The binder covered a surface of a PemK family transcriptional regulator from Paenibacillus where valine and methionine side chains on the strands lay between two helices and their adjoining loops. All structures and binding effects described here were predicted by computation, and none was measured.

The target sequence was: MAVAVERVTREVKKMDVWIANLGETNGVKTNIQKGQRPVIVMSNNIGNKYSPVVMVVPLSAQTQKGNLPTHVLLDKDKCGFDRHSVALFEQMRVLDKKDLACKVASIPHEYESSLNSTYKVVAGIN

The starting minibinder, of 80 residues, was: MSDEELLKITFDFGGQTYNIKEVFENLKDYKKLSKDAALFMNALNIFNLLGQSDSPELQKAYKALVKLIEKYAAEQEKKS

A model of the two together, with the target as the first chain:
């Protein structure tokens, strides 16, 4: 009767943006400022439904750092962000869902092709 | 199509040949909190990229994995 109930408390979908607690090493009170960073969920929704983990790509507001083929620029006005951001696919990682703090946006569908293509580059699958 | 038939499906992706059994077994590791990270990571990347493909052959492989994953998840719920 109470099967899989805890997995239903959070709905995590591909292309959602969450504030994630990165670097959670049990430093007391470090989770407010350090290590809280926005991430895009890039794992597919079947995995997002059934797995305790997701694949995420961190965002940075430092859009001037470089034009790597693993970067996708995200327009703040189109995405509903406070600042223009860049998705850093070279820093893509698996993250435990419990480290997702809150959902803050969904990336517009117009970005899907570029996000998927960049994922393909970083995964090394041609 | 039976589970045994699904597990025998093979597909070519990224210059490599995979079979559904191999990918599915590696994906099941995400029930463990951490991982044989390399094998799980590769399988997760394949699964995510298959779902993006327009190729009928790769979509067949994707749907086979989805069916096996959904069945496995239902079986695990019965055991808990």
């Amino acid at each position: 009767m109470a099967v899989a109930v805890e997995r239903v408390t959070r709905e995590v979908k591909k292309m959602d943006v969450w504030i994630a607690n990165l670097g959670e090493t049990n430093g007391v009170k470090t989770n407010i400022q350090k290590g809280q960073r926005p991430v895009i969920v890039m794992s597919n929704n079947i995995g997002n439904k059934y797995s305790p983990v997701v694949m995420v790509v961190p965002l940075s507001a430092q859009t001037q750092k470089g034009n790597l083929p693993t970067h996708v620029l995200l327009d703040k006005d189109k995405c509903g962000f406070d600042r223009h951001s860049v998705a850093l696919f070279e820093q893509m990682r698996v993250l435990d869902k419990k480290d997702l703090a809150c959902k803050v946006a969904s990336i517009p569908h117009e970005y899907e092709s570029s996000l998927n293509s960049t994922y393909k580059v970083v995964a090394g699958i041609n | 199509m039976s589970d045994e038939e699904l597990l025998k499906i093979t597909f070519d992706f990224g210059g490599q040949t995979y079979n559904i059994k191999e990918v599915f077994e590696n994906l099941k590791d995400y029930k463990k909190l951490s991982k044989d990270a390399a094998l799980f990571m590769n399988a997760l990347n394949i699964f995510n990229l298959l779902g993006q493909s327009d190729s009928p052959e790769l979509q067949k492989a994707y749907k086979a994995l989805v069916k096996l994953i959904e069945k496995y998840a239902a079986e695990q719920e019965k055991k808990s």

The binder's fourth helix supplied most of the contacts, flanked by its third and fifth. Each variant was made from, and compared with, the best design so far, termed the parent sequence.

N48L and E77L replaced Asn48, which hydrogen-bonded to target Asn44 and Tyr119, and Glu77, which touched target Val3. The predicted grip on the target loosened greatly, and no reliable pose emerged. Leucine's side chain cannot form those hydrogen bonds, a likely cause, although the two mutations were not separated.

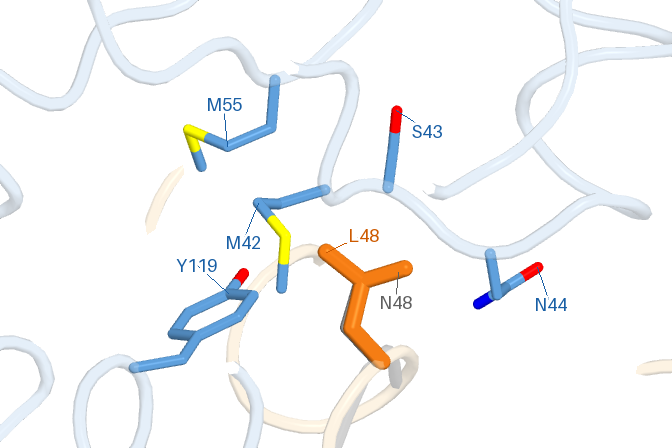
N48L laid onto the parent's pose near target Met42, Ser43, Asn44, Met55 and Tyr119, with the old side chain gray, the new orange and target residues blue. Dashes in these pictures mark polar contacts in a single prediction; the text counts only contacts that most of the models share.

Y30M and Q52I altered Tyr30, which lay against target Pro52 and Val53, and Gln52, which hydrogen-bonded to target Asn116. When they were modeled, the complex was stabilized, and both were carried forward. Met30 met target Ser51, and Ile52 rested on target Asn116 and Lys120, while binder Asn45 lost some packing. Nonpolar contact with the lysine's long side chain may have offset the lost hydrogen bond, but either mutation could have been responsible.

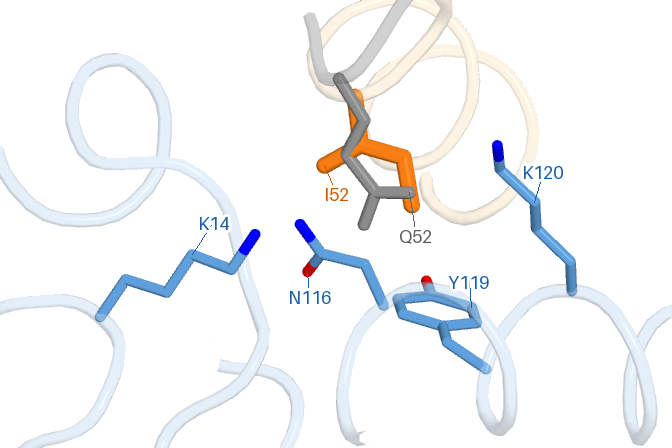
Q52I beside target Lys14, Asn116, Tyr119 and Lys120.

L49Y and E70L changed Leu49, nestled among target Tyr119, Lys120 and Ala123, and Glu70, which touched target Tyr50. In their presence, predicted binding appeared sharply diminished, with no dependable placement of the binder. Tyrosine may have fitted the leucine's site poorly, though E70L could also have contributed.

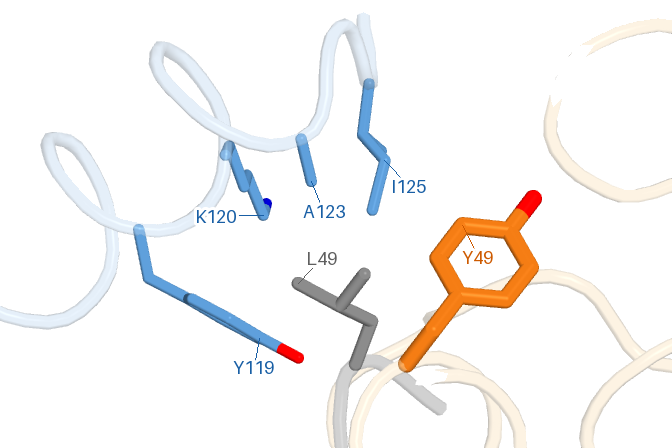
L49Y among target Tyr119, Lys120, Ala123 and Ile125.

F13L, K31P and G51A came together. Phe13 had touched target Ile125, Lys31 had grazed target Pro52, and Gly51 had made no lasting contact. The computed grip tightened, and all three entered the parent sequence. Ala51 now met target Asn44, whereas neither Leu13 nor Pro31 held a steady contact. Alanine might have both filled a small gap and steadied the fourth helix, but its share was not isolated.

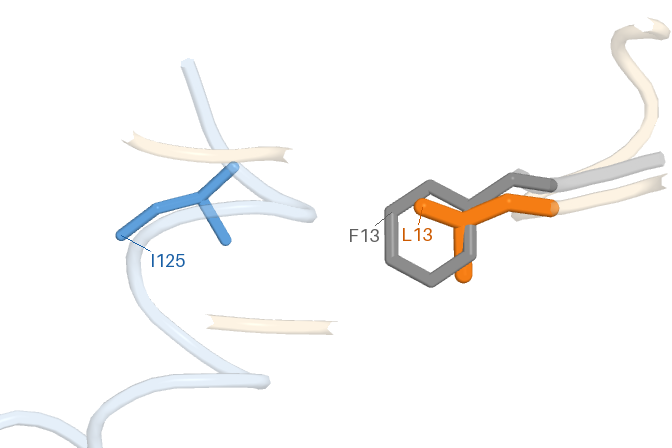
F13L near target Ile125.

A51R replaced that alanine beside target Asn44. When it was modeled, the complex was severely destabilized and had no well-defined arrangement. A position that had accommodated glycine and alanine probably lacked room for arginine, or disfavored its charge near target Lys14.

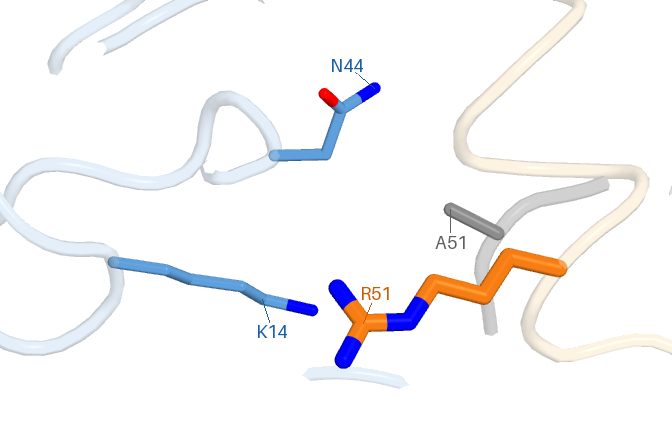
A51R beside target Lys14 and Asn44.

N45L and I52W changed Asn45, hydrogen-bonded to target Tyr119, and Ile52, which lay on target Asn116 and Lys120. With these mutations, predicted binding appeared much weaker, and the binder could not be placed with confidence. Loss of the hydrogen bond, the bulk of tryptophan, or both could have accounted for this.

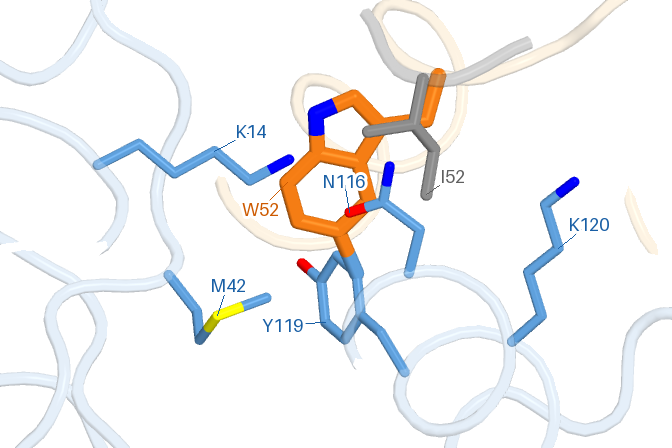
I52W near target Lys14, Met42, Asn116, Tyr119 and Lys120.

L44R and F47Y altered Leu44, which touched target Met55, and Phe47, which covered target Asn44 and Ile46. The modeled grip loosened markedly, leaving no trustworthy pose. Burying a charge against methionine was plausibly costly, although the added tyrosine hydroxyl could not be excluded as a cause.

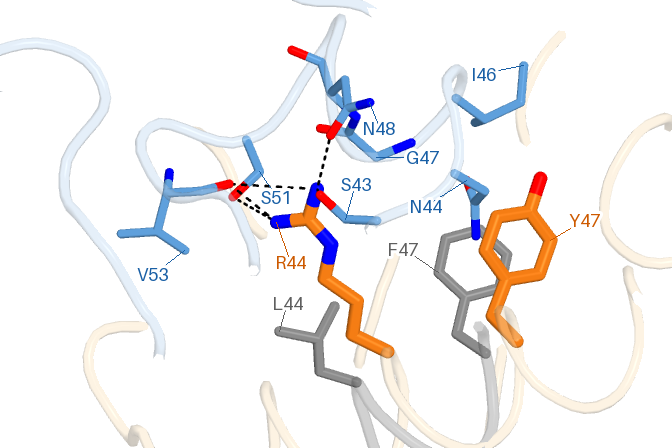
L44R and F47Y with target Ser43, Asn44, Ile46, Gly47, Asn48, Ser51 and Val53.

F47M, I52N and Y62F replaced Phe47 on target Asn44 and Ile46, Ile52 on target Asn116 and Lys120, and Tyr62, which only brushed the first pair. The modeled complex was strongly destabilized, and its geometry was uncertain. Removing an aromatic face and a nonpolar side chain together may have left the fourth helix too little support.

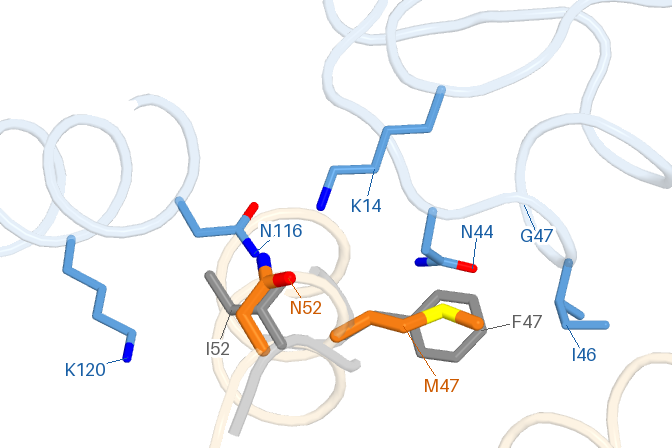
F47M and I52N laid onto the parent's pose near target Lys14, Asn44, Ile46, Gly47, Asn116 and Lys120.

L44M exchanged the leucine that touched target Met55. In its presence, predicted binding appeared greatly enhanced, and the variant became the parent sequence. Met44 kept that contact and also reached target Gly47. Nearby, binder Met30 gained target Gly47 and Tyr50, while binder Pro31 took its place on target Pro52. A longer, unbranched side chain seemed to fill this site better than leucine, without the charge of arginine.

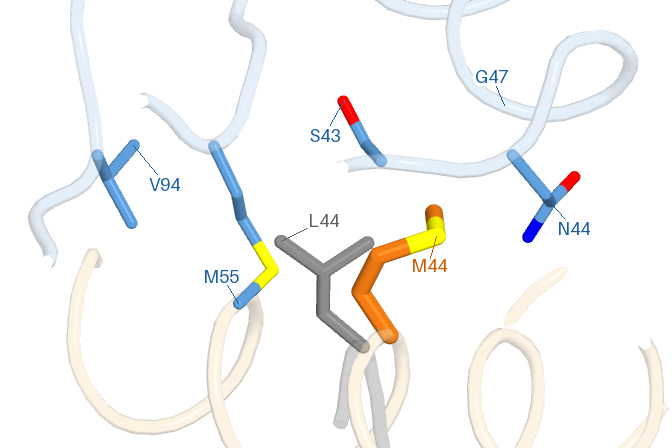
L44M among target Ser43, Asn44, Gly47, Met55 and Val94.

M41I and Y62F changed Met41, which spanned target Met55, Arg93 and Val94, and Tyr62, at the fringe of target Asn44 and Ile46. The predicted grip loosened. Ile41 retained only target Val94, and Phe62 remained marginal. Binder Met44 gained contacts, but Met30 left target Gly47 and Tyr50. The shorter reach of isoleucine was the likelier cause, though it was not tested alone.

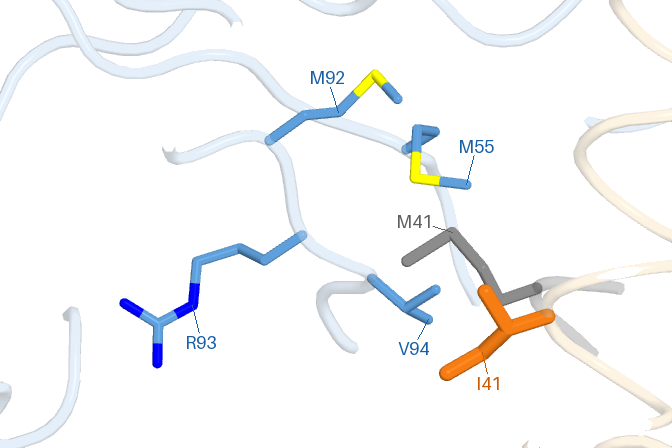
M41I beside target Met55, Met92, Arg93 and Val94.

L33A and S55D altered Leu33 in the binder's third helix and Ser55 in a loop, neither in sustained contact with the target. When they were modeled, the complex was destabilized. The new residues also made no steady contact, so direct interactions did not explain the result. Binder Met30 lost target Gly47 and Tyr50, and binder Ser34 lost target Pro52, suggesting an indirect disturbance of the third helix.

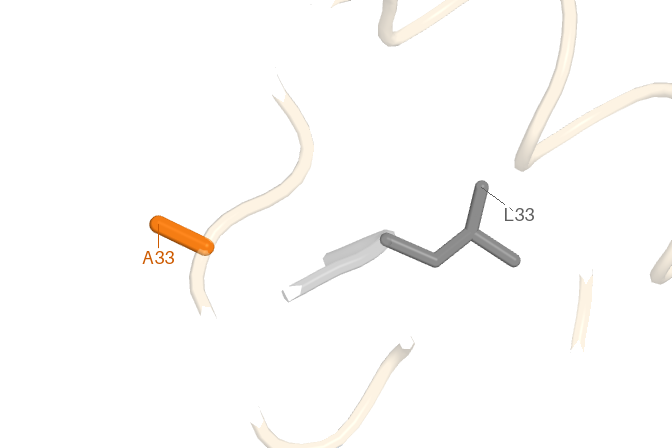
L33A, with the parent binder laid onto the new pose and no target residue close enough to be drawn.

K8N, M41I and N45H replaced Lys8, which had no stable target contact, Met41 on target Met55, Arg93 and Val94, and Asn45, bonded to target Tyr119. Computed binding appeared diminished. His45 kept the hydrogen bond and touched target Met55 and Met92, while Asn8 stayed out of contact and Ile41 again held only target Val94. The binder shifted, and its Met30 lost its partners. The recurrence pointed to M41I without proving it responsible.

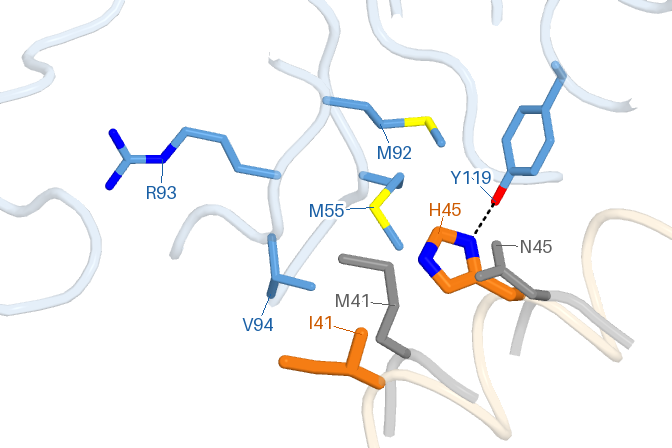
N45H and M41I with target Met55, Met92, Arg93, Val94 and Tyr119.

N45H alone replaced the asparagine bonded to target Tyr119. The predicted grip neither tightened nor loosened appreciably, and the parent sequence was retained. His45 preserved the bond and leaned on target Met55 and Tyr119. Either polar side chain apparently sufficed, which implied that the preceding loss involved the other mutations.

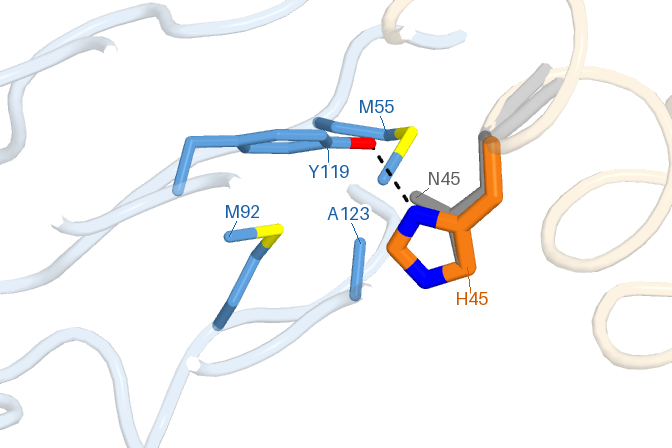
N45H near target Met55, Met92, Tyr119 and Ala123.

L49Y and I52V changed Leu49, by now touching target Tyr119, Lys120, Ala123 and Ile125, and Ile52, on target Asn116, Tyr119 and Lys120. The modeled complex was greatly destabilized. Tyr49 hydrogen-bonded to the backbone of target Ile125 but left target Ala123. Both new residues lost target Tyr119, and binder Asn48 lost its bond to it. The new hydrogen bond seemingly could not compensate for the disruption around that tyrosine.

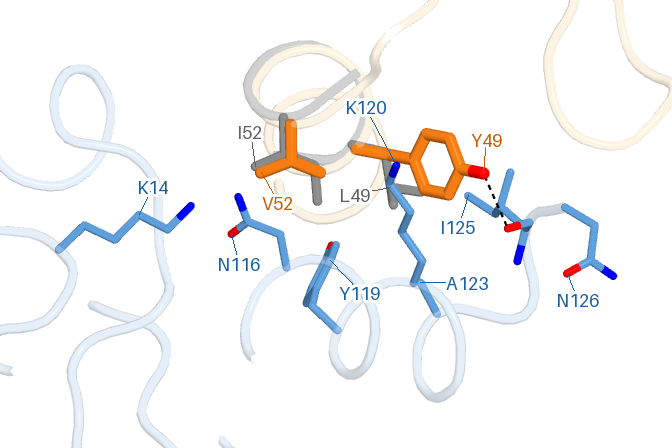
L49Y and I52V with target Lys14, Asn116, Tyr119, Lys120, Ala123, Ile125 and Asn126.

F40Y and L49E altered Phe40, seated on target Ser51, Val53, Met55 and Val94, and Leu49, among target Tyr119, Lys120, Ala123 and Ile125. In their presence, predicted binding appeared far weaker, and no credible pose was found. Each put a polar group into largely nonpolar packing, probably at the cost of stripping away its water.

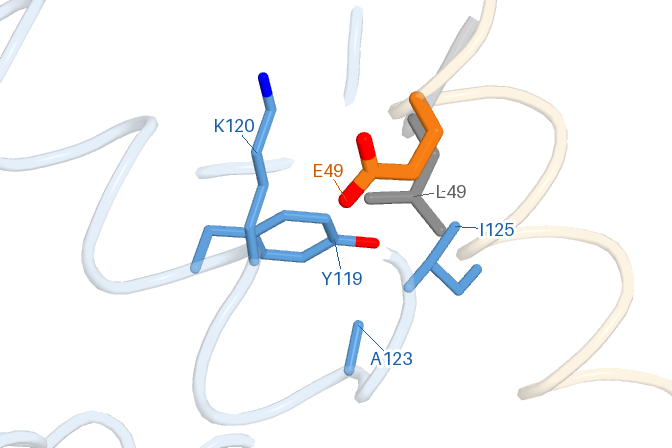
L49E among target Tyr119, Lys120, Ala123 and Ile125.

F40R, F47L and I52T replaced Phe40 on that same patch, Phe47 on target Asn44 and Ile46, and Ile52 on target Asn116, Tyr119 and Lys120. The computed grip loosened drastically, and the binder's position was unresolved. Arginine likely suited the target's valines and methionine poorly, though the two smaller side chains may also have surrendered packing.

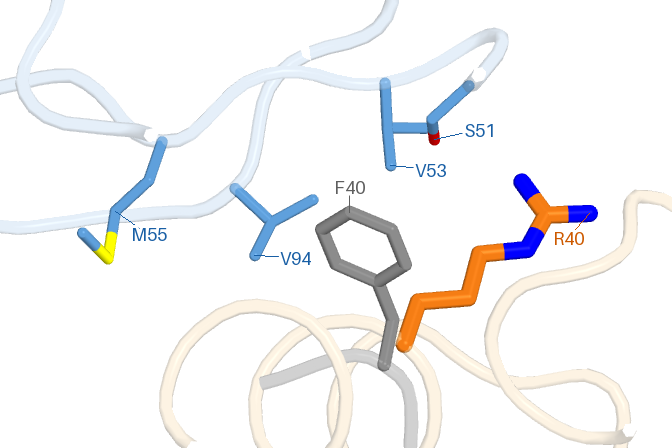
F40R beside target Ser51, Val53, Met55 and Val94.

The best design overall carried F13L, Y30M, K31P, L44M, G51A and Q52I. It was predicted to bind far better than the starting design, through a confidently modeled interface.

Its sequence was: MSDEELLKITFDLGGQTYNIKEVFENLKDMPKLSKDAALFMNAMNIFNLLAISDSPELQKAYKALVKLIEKYAAEQEKKS

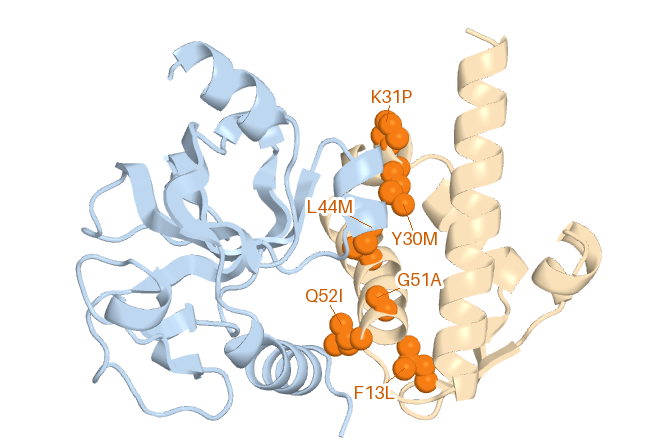
The whole final complex, with the target pale blue, the binder pale orange and the side chains that differ from the start as orange spheres.

Taken together, the predictions favored a binder whose fourth helix laid nonpolar side chains over the target's strands: phenylalanine at position 40 and flexible methionines at 41 and 44, with Met44 the only gain traced to a single mutation. They also favored Phe47 against target Asn44 and Ile46, and a small residue at binder position 51. Around target Tyr119, they favored hydrogen bonds from binder Asn48 and from asparagine or histidine at 45, alongside the aliphatic Leu49 and Ile52. At the edge, binder Met30 and the fifth helix met target Tyr50, and binder Pro31 met target Pro52.

The predictions disfavored arginine at binder position 51. They also disfavored variants that put a charge at 40, 44 or 49, a large aromatic ring at 49 or 52, isoleucine at 41, or leucine in place of the hydrogen-bonding residues at 45 and 48, as well as those that replaced Phe47 or shortened Ile52. Those cautions rested on combined mutations, so the cost of each individual change remained an inference.